Side-chain swaps in an antibody Fv against a bacterial DUF433 domain-containing protein

Target sequence: MKSNVIISDPQIMGGTPVFKGTRVPMQTLIDYLEAGSTIEEFLEGFPTVDRQQVIDFFEETKERFLANA

Starting Fv: VH: EVQLVESGGGLVQPGGSLRLSCAASGFAFRFHWMNWVRQAPGKGLEWVGEILNGLRSSTTHYAESVKGRFTISRDDSKNSLYLQMNSLKTEDTAVYYCARNLMEGIKKGDDDDDDDPWGQGTTVTVSS VL: DIVMTQTPLSLSVTPGQPASISCKSSQSLTFALGKTFLNWVLQKPGQSPQRLIYEASNRYSGVPDRFSGSGSGTDFTLKISRVEAEDVGVYYCMQYSNKATFGQGTKLEIK

The predicted pose of the binder on its target:
């Protein structure tokens, strides 16, 4: 599954899906939100991730769900 | 202000066990990956392992030299990182440091201190 | 594991003169979006390590501008334009793409 914002590279975190150009797992964003934290707190703690990458992640996720509607 | 304080070091015989602690403050500990790094006397820095964050359990990775003998854990309610060291060997003698986000860049911002400090270390001596 | 090789392992410099430390990785450290997972760390005598450079070329806050990092791929360099007495210590490069590994360290002394 190709993504413009998430990449799996075996040499980065063992292939864990991360935001492109970072070692920050997609799961880390999900963990923040599930624990009741904010996108702002996530971006503050993980400065290699841009806000636009978070926006693009949600837009991609939305588009994938809508593709079979 | 980010602060990390290691404790629990001491003298132990080969084959023994020891548990190190790292008390964290000044940040939302539960969302940060933590690392242990050690330095044997007169030697360079050696990464020991990392623990990722997680909702119920956290993934750990270890240097090959300690895999199977050391266990990293965390207690997010106490803002604490732990290193359980079993089957200790004389080559495990070192100062042990904890570090936050050893493998991440620095956030830029008006209010940020982008000094992501290491702890001051705790000394483990494995000797008969 | 990615092996990090530093040269020289020891460096003796007259105050005010430049210093250069090389770090070579066994695999490329340049990844998606051109990002490079390489840091430089200094340990002054009797102290905990302190951060100097992240992502090959960016100084941490409070690091004097006489320190600069450069390089990409497998070859990286830390330069000190004018060495001062406070710069003595051991310099380590560190890669962190998967498991972290440090170079052997380069001891900087004043002669």

The site combined target loops (around Q11 to M13, K20 to P25 and F46 to T48) with helical residues such as T28 and Y32. The light chain lay over the Q11 and K20 loops, the heavy chain reached Y32 and the P47 loop, and both met at R23. Binder residues carry H: for heavy or L: for light, target residues have no prefix, and numbering is sequential along each chain.

Nothing was measured here: the structures and outcomes are all computed predictions. Each trial applied script-chosen swaps to the best design so far, the incumbent.

Trial 1 made H:E104Y in CDR-H3, where the glutamate hydrogen-bonded to T48. What the swap did to predicted binding was leave it about as it was, so the starting design remained the incumbent. The tyrosine bonded to the backbone of G45 instead, probably trading one polar contact for another of similar value.

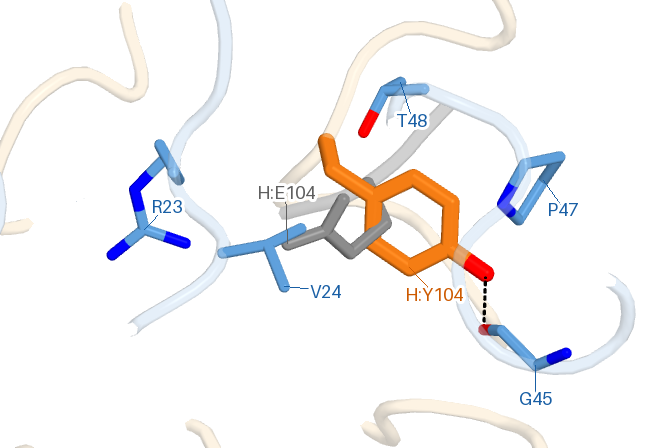
H:E104Y near G45, P47 and T48, with the old side chain gray, the new one orange and target residues blue. Each close-up shows one of several predicted models, with close polar atoms joined by dashes; only those that persist from model to model count as bonds in the text.

Trial 2 tried H:F31L/L:F31G, in the first CDR of each chain. H:F31 had rested on Y32, and L:F31 on Q11 and I12. Modelled with the target, the variant was seemingly a far weaker binder and was dropped. It could not be placed reliably. Glycine leaves no side chain to cover I12, a plausible cost, but this trial could not separate the swaps.

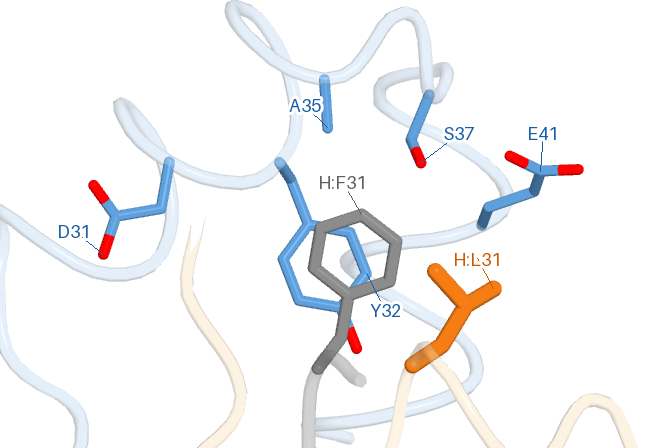
H:F31L with target residues D31, Y32, A35 and E41.

Trial 3 was L:L33Q/L:E55D. The CDR-L1 leucine had lain against K20 and G21, while the CDR-L2 glutamate had no consistent contact. Predicted binding went down, and the pair was discarded. The glutamine kept K20 but lost G21, the aspartate found no partner, and H:R56 picked up D31. A polar amide may have covered this turn less well than leucine.

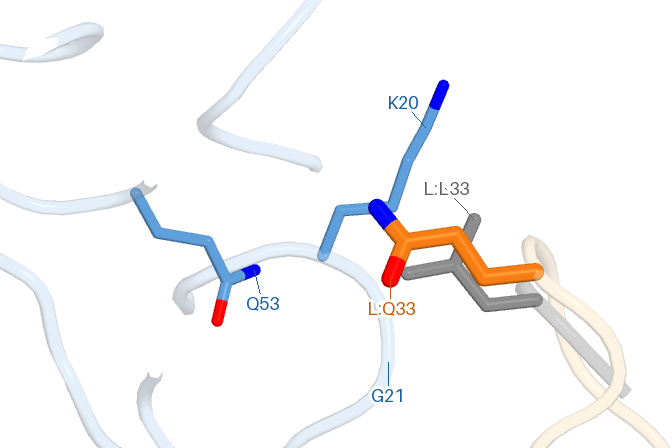
L:L33Q with target residues K20, G21 and Q53.

Trial 4 combined H:H32Y/H:W33E/H:K107W. In CDR-H1, the histidine had no regular partner and the tryptophan covered R23, V24 and P25; the CDR-H3 lysine leaned on P47. With these swaps present, modelled binding appeared diminished, and the incumbent stayed. H:W107 still reached P47, but neither H:Y32 nor H:E33 engaged, and H:E104 lost its bond to T48. Exchanging a broad aromatic face for a carboxylate was a likely contributor.

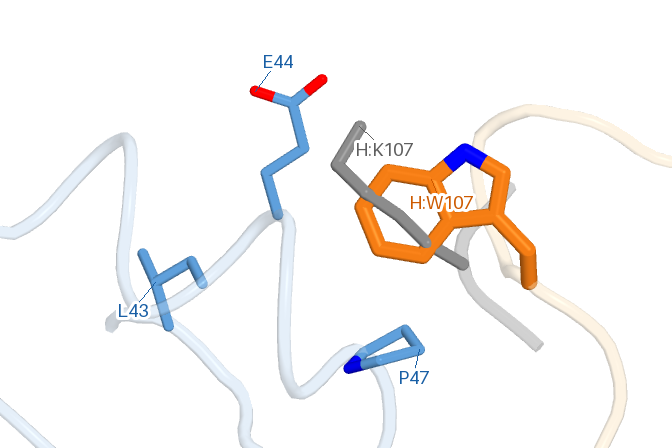
H:K107W with target residues L43, E44 and P47.

Trial 5 made H:E104Y/L:K35N/L:F37I. Besides the glutamate bonded to T48, this replaced the CDR-L1 lysine lying on G21 and the phenylalanine contacting I12, T22 and R23. The computed binding call was a large loss, with no dependable pose, and nothing was kept. Since H:E104Y alone had been neutral, suspicion fell on the light-chain swaps, which both shortened side chains at the interface.

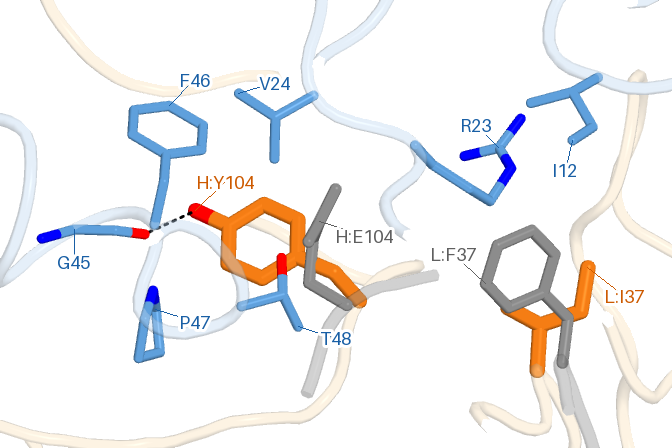
H:E104Y and L:F37I with target residues including I12, R23, G45 and T48.

Trial 6 tried H:G54L/L:K35I/L:N98R. The CDR-H2 glycine had no lasting contact, the lysine sat on G21, and the CDR-L3 asparagine bonded to R23 through its own backbone. What the set did to predicted binding was weaken it greatly, so it was rejected. The model settled on no clear arrangement. An arginine near R23 could bring charge repulsion, though either other swap might have mattered as much.

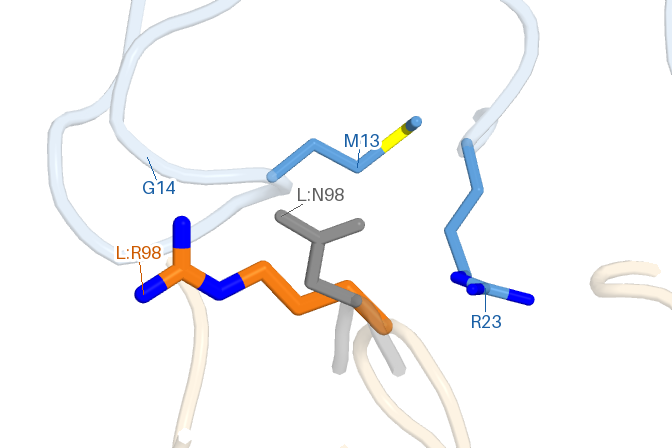
L:N98R with M13, G14 and R23, the old binder superimposed on the new pose.

Trial 7 was L:S97R alone. This CDR-L3 serine hydrogen-bonded to the backbone of Q11, while its own backbone bonded to the M13 backbone and to R23. In the modelled complex the variant was seemingly a weaker binder, and serine stayed. The pose was too uncertain to read. Such close backbone pairing probably leaves room for a small hydroxyl but little for a long side chain.

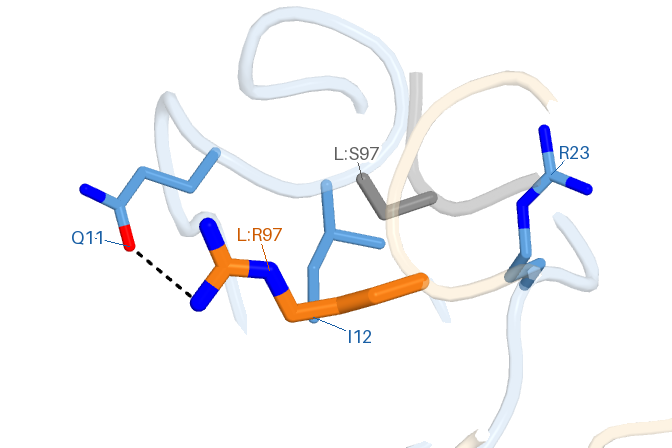
L:S97R with target residues Q11, I12 and R23.

Trial 8 combined H:H32S/H:D112E/L:A32S. Neither heavy-chain residue, in CDR-H1 and CDR-H3 respectively, held a steady contact, and the CDR-L1 alanine only grazed I7 and G21. Predicted binding went down, leaving the incumbent in place. No trustworthy pose emerged, and the sparse original contacts did not explain the result.

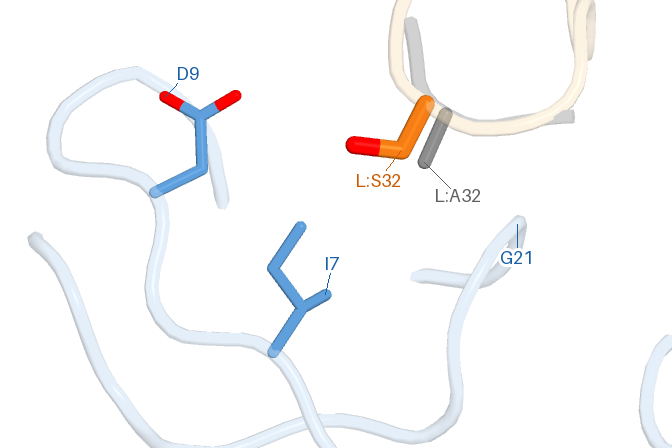
L:A32S with target residues I7, D9 and G21.

Trial 9 made L:K35W, changing only the lysine over G21. In the presence of the tryptophan, computed binding appeared sharply diminished, and the swap was dropped. The Fv had no well-defined placement. Lysine's slim, flexible, charged side chain may suit this spot in a way that a rigid ring, or the earlier asparagine and isoleucine, could not.

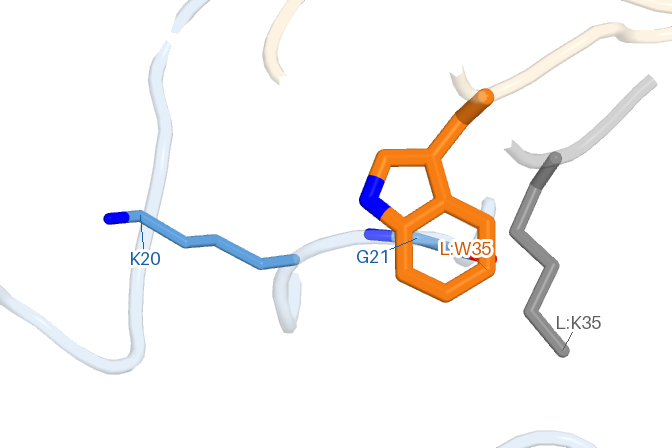
L:K35W with target residues K20 and G21.

Trial 10 tried H:F31L/H:M103F, at the phenylalanine on Y32 and the CDR-H3 methionine on R23. The predicted binding call was a gain, and this became the incumbent. H:L31 contacted Y32 and E41 and hydrogen-bonded to Y32 through its backbone, while H:F103 lay against R23. Next door, H:E104 added packing with F46 and P47 and a bond to the T48 backbone, although L:S97 lost its bond to R23.

An aromatic ring can pair well with arginine, and leucine may have let CDR-H1 sit closer, but neither swap was isolated. The tolerance of H:F31L here also pointed to L:F31G as the likelier problem in trial 2.

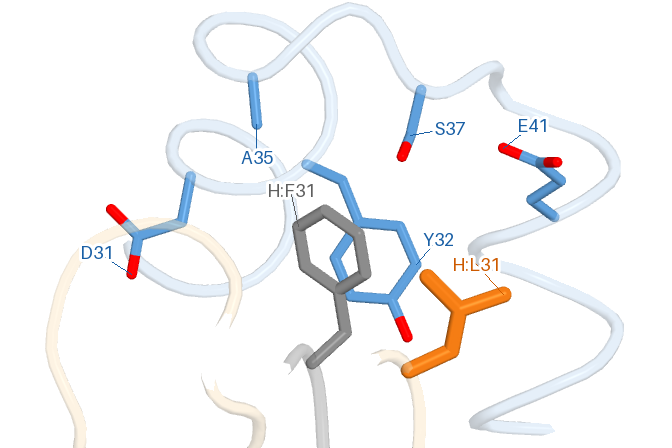
H:F31L with target residues Y32, A35, S37 and E41.

Trial 11 was L:K35Y, again at the lysine against G21. What it did to modelled binding was weaken it, so lysine was retained. The tyrosine still touched G21; elsewhere H:L55 gained D31 and H:L31 lost E41. Simply covering G21 was apparently insufficient, consistent with a role for lysine's charge or flexibility.

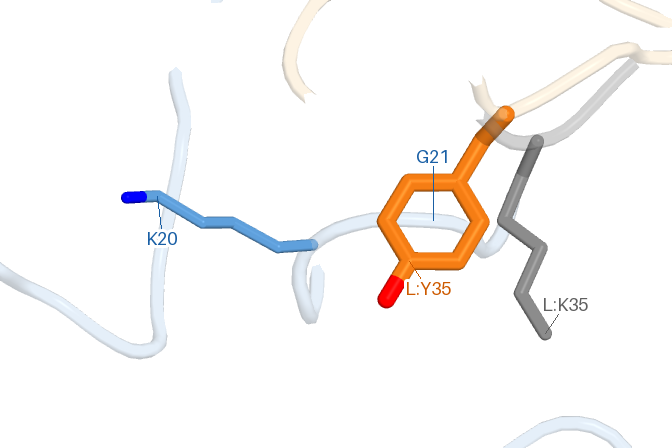
L:K35Y with target residues K20 and G21.

Trial 12 combined H:W33F/H:L55R/H:G105P. In the incumbent, the tryptophan now lay on P25 and F46, the CDR-H2 leucine met Y32, and the CDR-H3 glycine just brushed P47 and T48. The modelled variant was seemingly a stronger binder, and all three swaps were carried forward. H:F33 kept P25 and F46 and added T28, H:P105 settled against P47 and T48, and H:R55 had no stable partner. H:L52 gained M13, while H:L31 lost E41. The smaller ring may have fitted better and proline may have stiffened its loop, but the credit could not be divided.

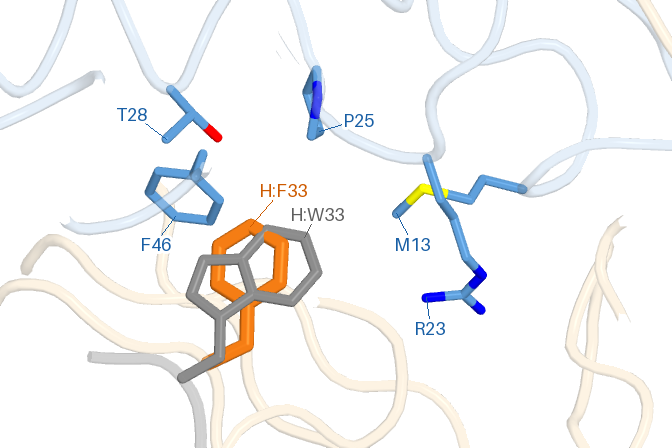
H:W33F with target residues including P25, T28 and F46.

Trial 13 made H:S57Q/L:F37G. The CDR-H2 serine had no persistent contact, whereas the phenylalanine covered I12, G21 and T22. Predicted binding went down steeply, and the incumbent held. Neither new residue engaged the target. L:F31 picked up G21 and T22, and a salt bridge from H:R56 to E34 disappeared. Loss of the ring was the likeliest cause, in line with the isoleucine variant in trial 5.

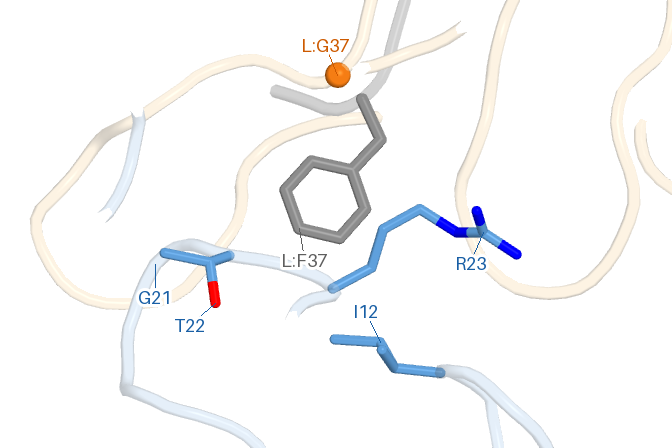
L:F37G with target residues I12, G21, T22 and R23.

Trial 14 tried H:N53I in CDR-H2, where the asparagine only skimmed T28, Y32 and F46. With isoleucine present, predicted binding appeared enhanced, and the variant took over as incumbent. H:I53 packed against T28, D31 and Y32. A branched hydrophobic side chain probably matched the threonine methyl and tyrosine ring on this helix face better than an amide did.

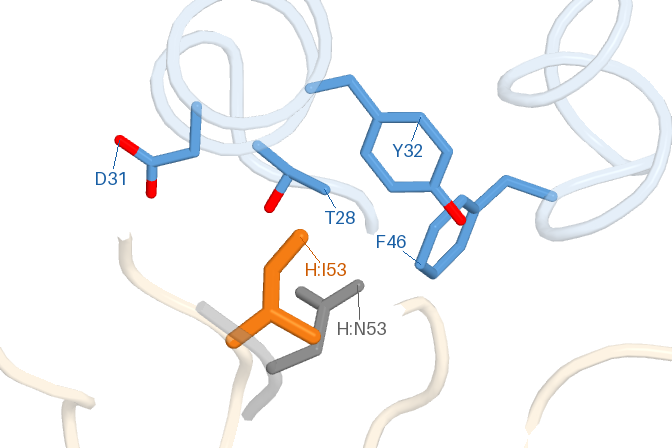
H:N53I with target residues T28, D31, Y32 and F46.

Trial 15 was L:A32S/L:L33N. The alanine by now rested on K20, and the leucine on K20 and G21. The computed binding call was a loss, and neither swap was kept. Both new residues made only glancing contact with that turn. L:F31 also lost Q11, L:S97 its restored bond to R23, and L:N98 a bond to the Q11 backbone. Making this part of CDR-L1 polar seemed to loosen the wider light-chain interface.

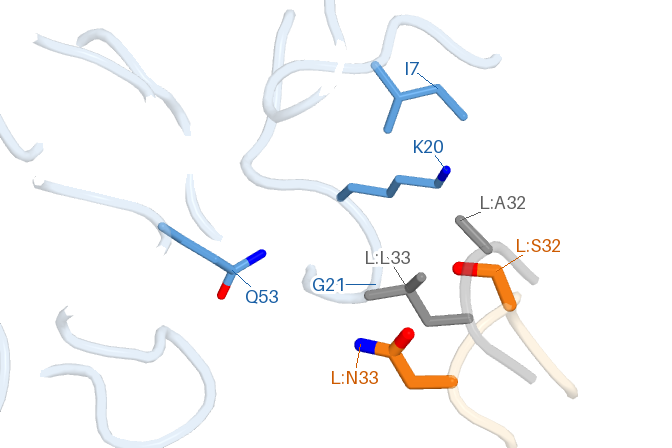
L:A32S/L:L33N with target residues I7, K20, G21 and Q53.

Trial 16 made H:G109S, at a CDR-H3 position without a steady target contact. Its effect on predicted binding was to leave it essentially as it was, and the incumbent kept its glycine. The serine found no partner either, presumably because it sat too far from the target.

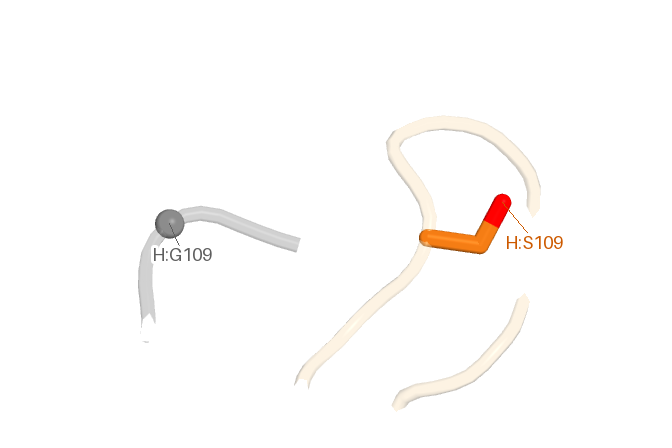
H:G109S, the old binder superimposed on the new pose, with no target residue near enough to draw.

Trial 17 tried H:I53R/L:S97Q. The isoleucine had lain on T28, D31 and Y32, and the serine had hydrogen-bonded with Q11, M13 and R23. Modelled in complex, this was seemingly a much weaker binder and was set aside. H:R53 kept Y32 and bonded to S37 but left T28 and D31. L:Q97 touched I12 and held the M13 backbone pairing, but lost the Q11 and R23 bonds.

Elsewhere, H:R30 formed a salt bridge with E41, H:L31 regained E41 and L:F31 traded Q11 for D9, while L:N98 lost its P10 bond and its packing with Q11. Both swaps plausibly hurt, by disturbing close fits that the new contacts did not replace.

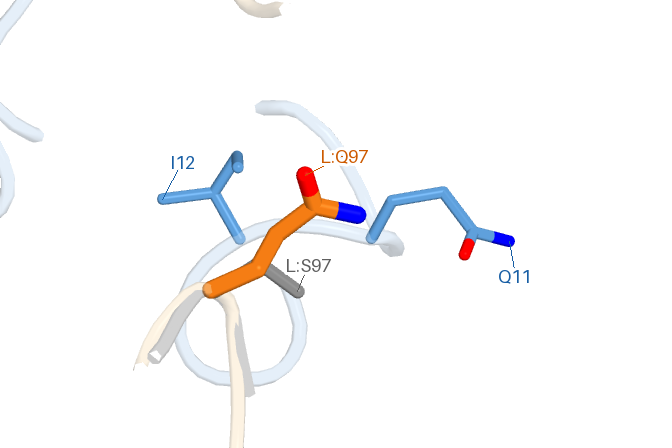
L:S97Q with target residues Q11 and I12.

The best design overall was the one from trial 14, carrying H:F31L/H:W33F/H:N53I/H:L55R/H:M103F/H:G105P and an unchanged light chain. It was predicted to bind far better than the start, with a confidently modelled interface.

Final Fv: VH: EVQLVESGGGLVQPGGSLRLSCAASGFAFRLHFMNWVRQAPGKGLEWVGEILIGRRSSTTHYAESVKGRFTISRDDSKNSLYLQMNSLKTEDTAVYYCARNLFEPIKKGDDDDDDDPWGQGTTVTVSS VL: DIVMTQTPLSLSVTPGQPASISCKSSQSLTFALGKTFLNWVLQKPGQSPQRLIYEASNRYSGVPDRFSGSGSGTDFTLKISRVEAEDVGVYYCMQYSNKATFGQGTKLEIK

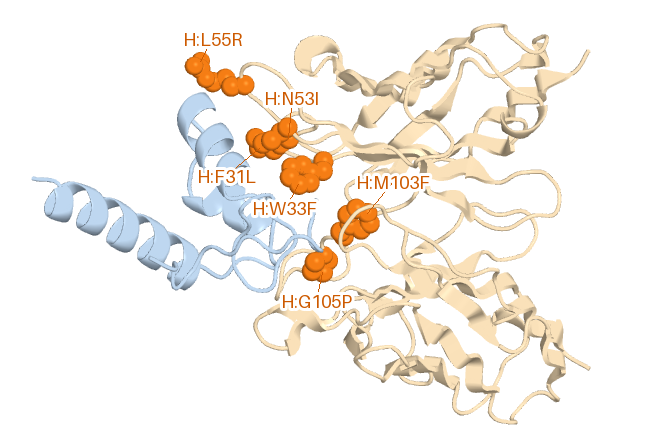
The whole final complex, with the target pale blue, the binder pale orange and side chains that differ from the start as orange spheres.

On the heavy chain, the predictions favored hydrophobic packing: leucine at H:31 and isoleucine at H:53 against the Y32 helix, an aromatic at H:33 over P25, T28 and F46, phenylalanine at H:103 on R23, and proline at H:105 on P47 and T48. Of these gains, only H:N53I was tested alone. Polar contacts accompanied them, with H:E50 forming a salt bridge to R23 and H:E104 bonding to T48, although tyrosine was tolerated at H:104 in the starting design.

On the light chain, they favored what was already there: aromatics at L:31 and L:37 around I12, nonpolar residues at L:32 and L:33 by K20, lysine at L:35 over G21, and compact hydrogen-bonding residues, L:S97 and L:N98, along the target backbone from P10 to G14. The clearest things to avoid were rings at L:35 and long side chains at L:97. Combined swaps also argued, less directly, against removing the CDR-L1 aromatics, making L:32 or L:33 polar, and putting a charge at H:33, H:53 or L:98.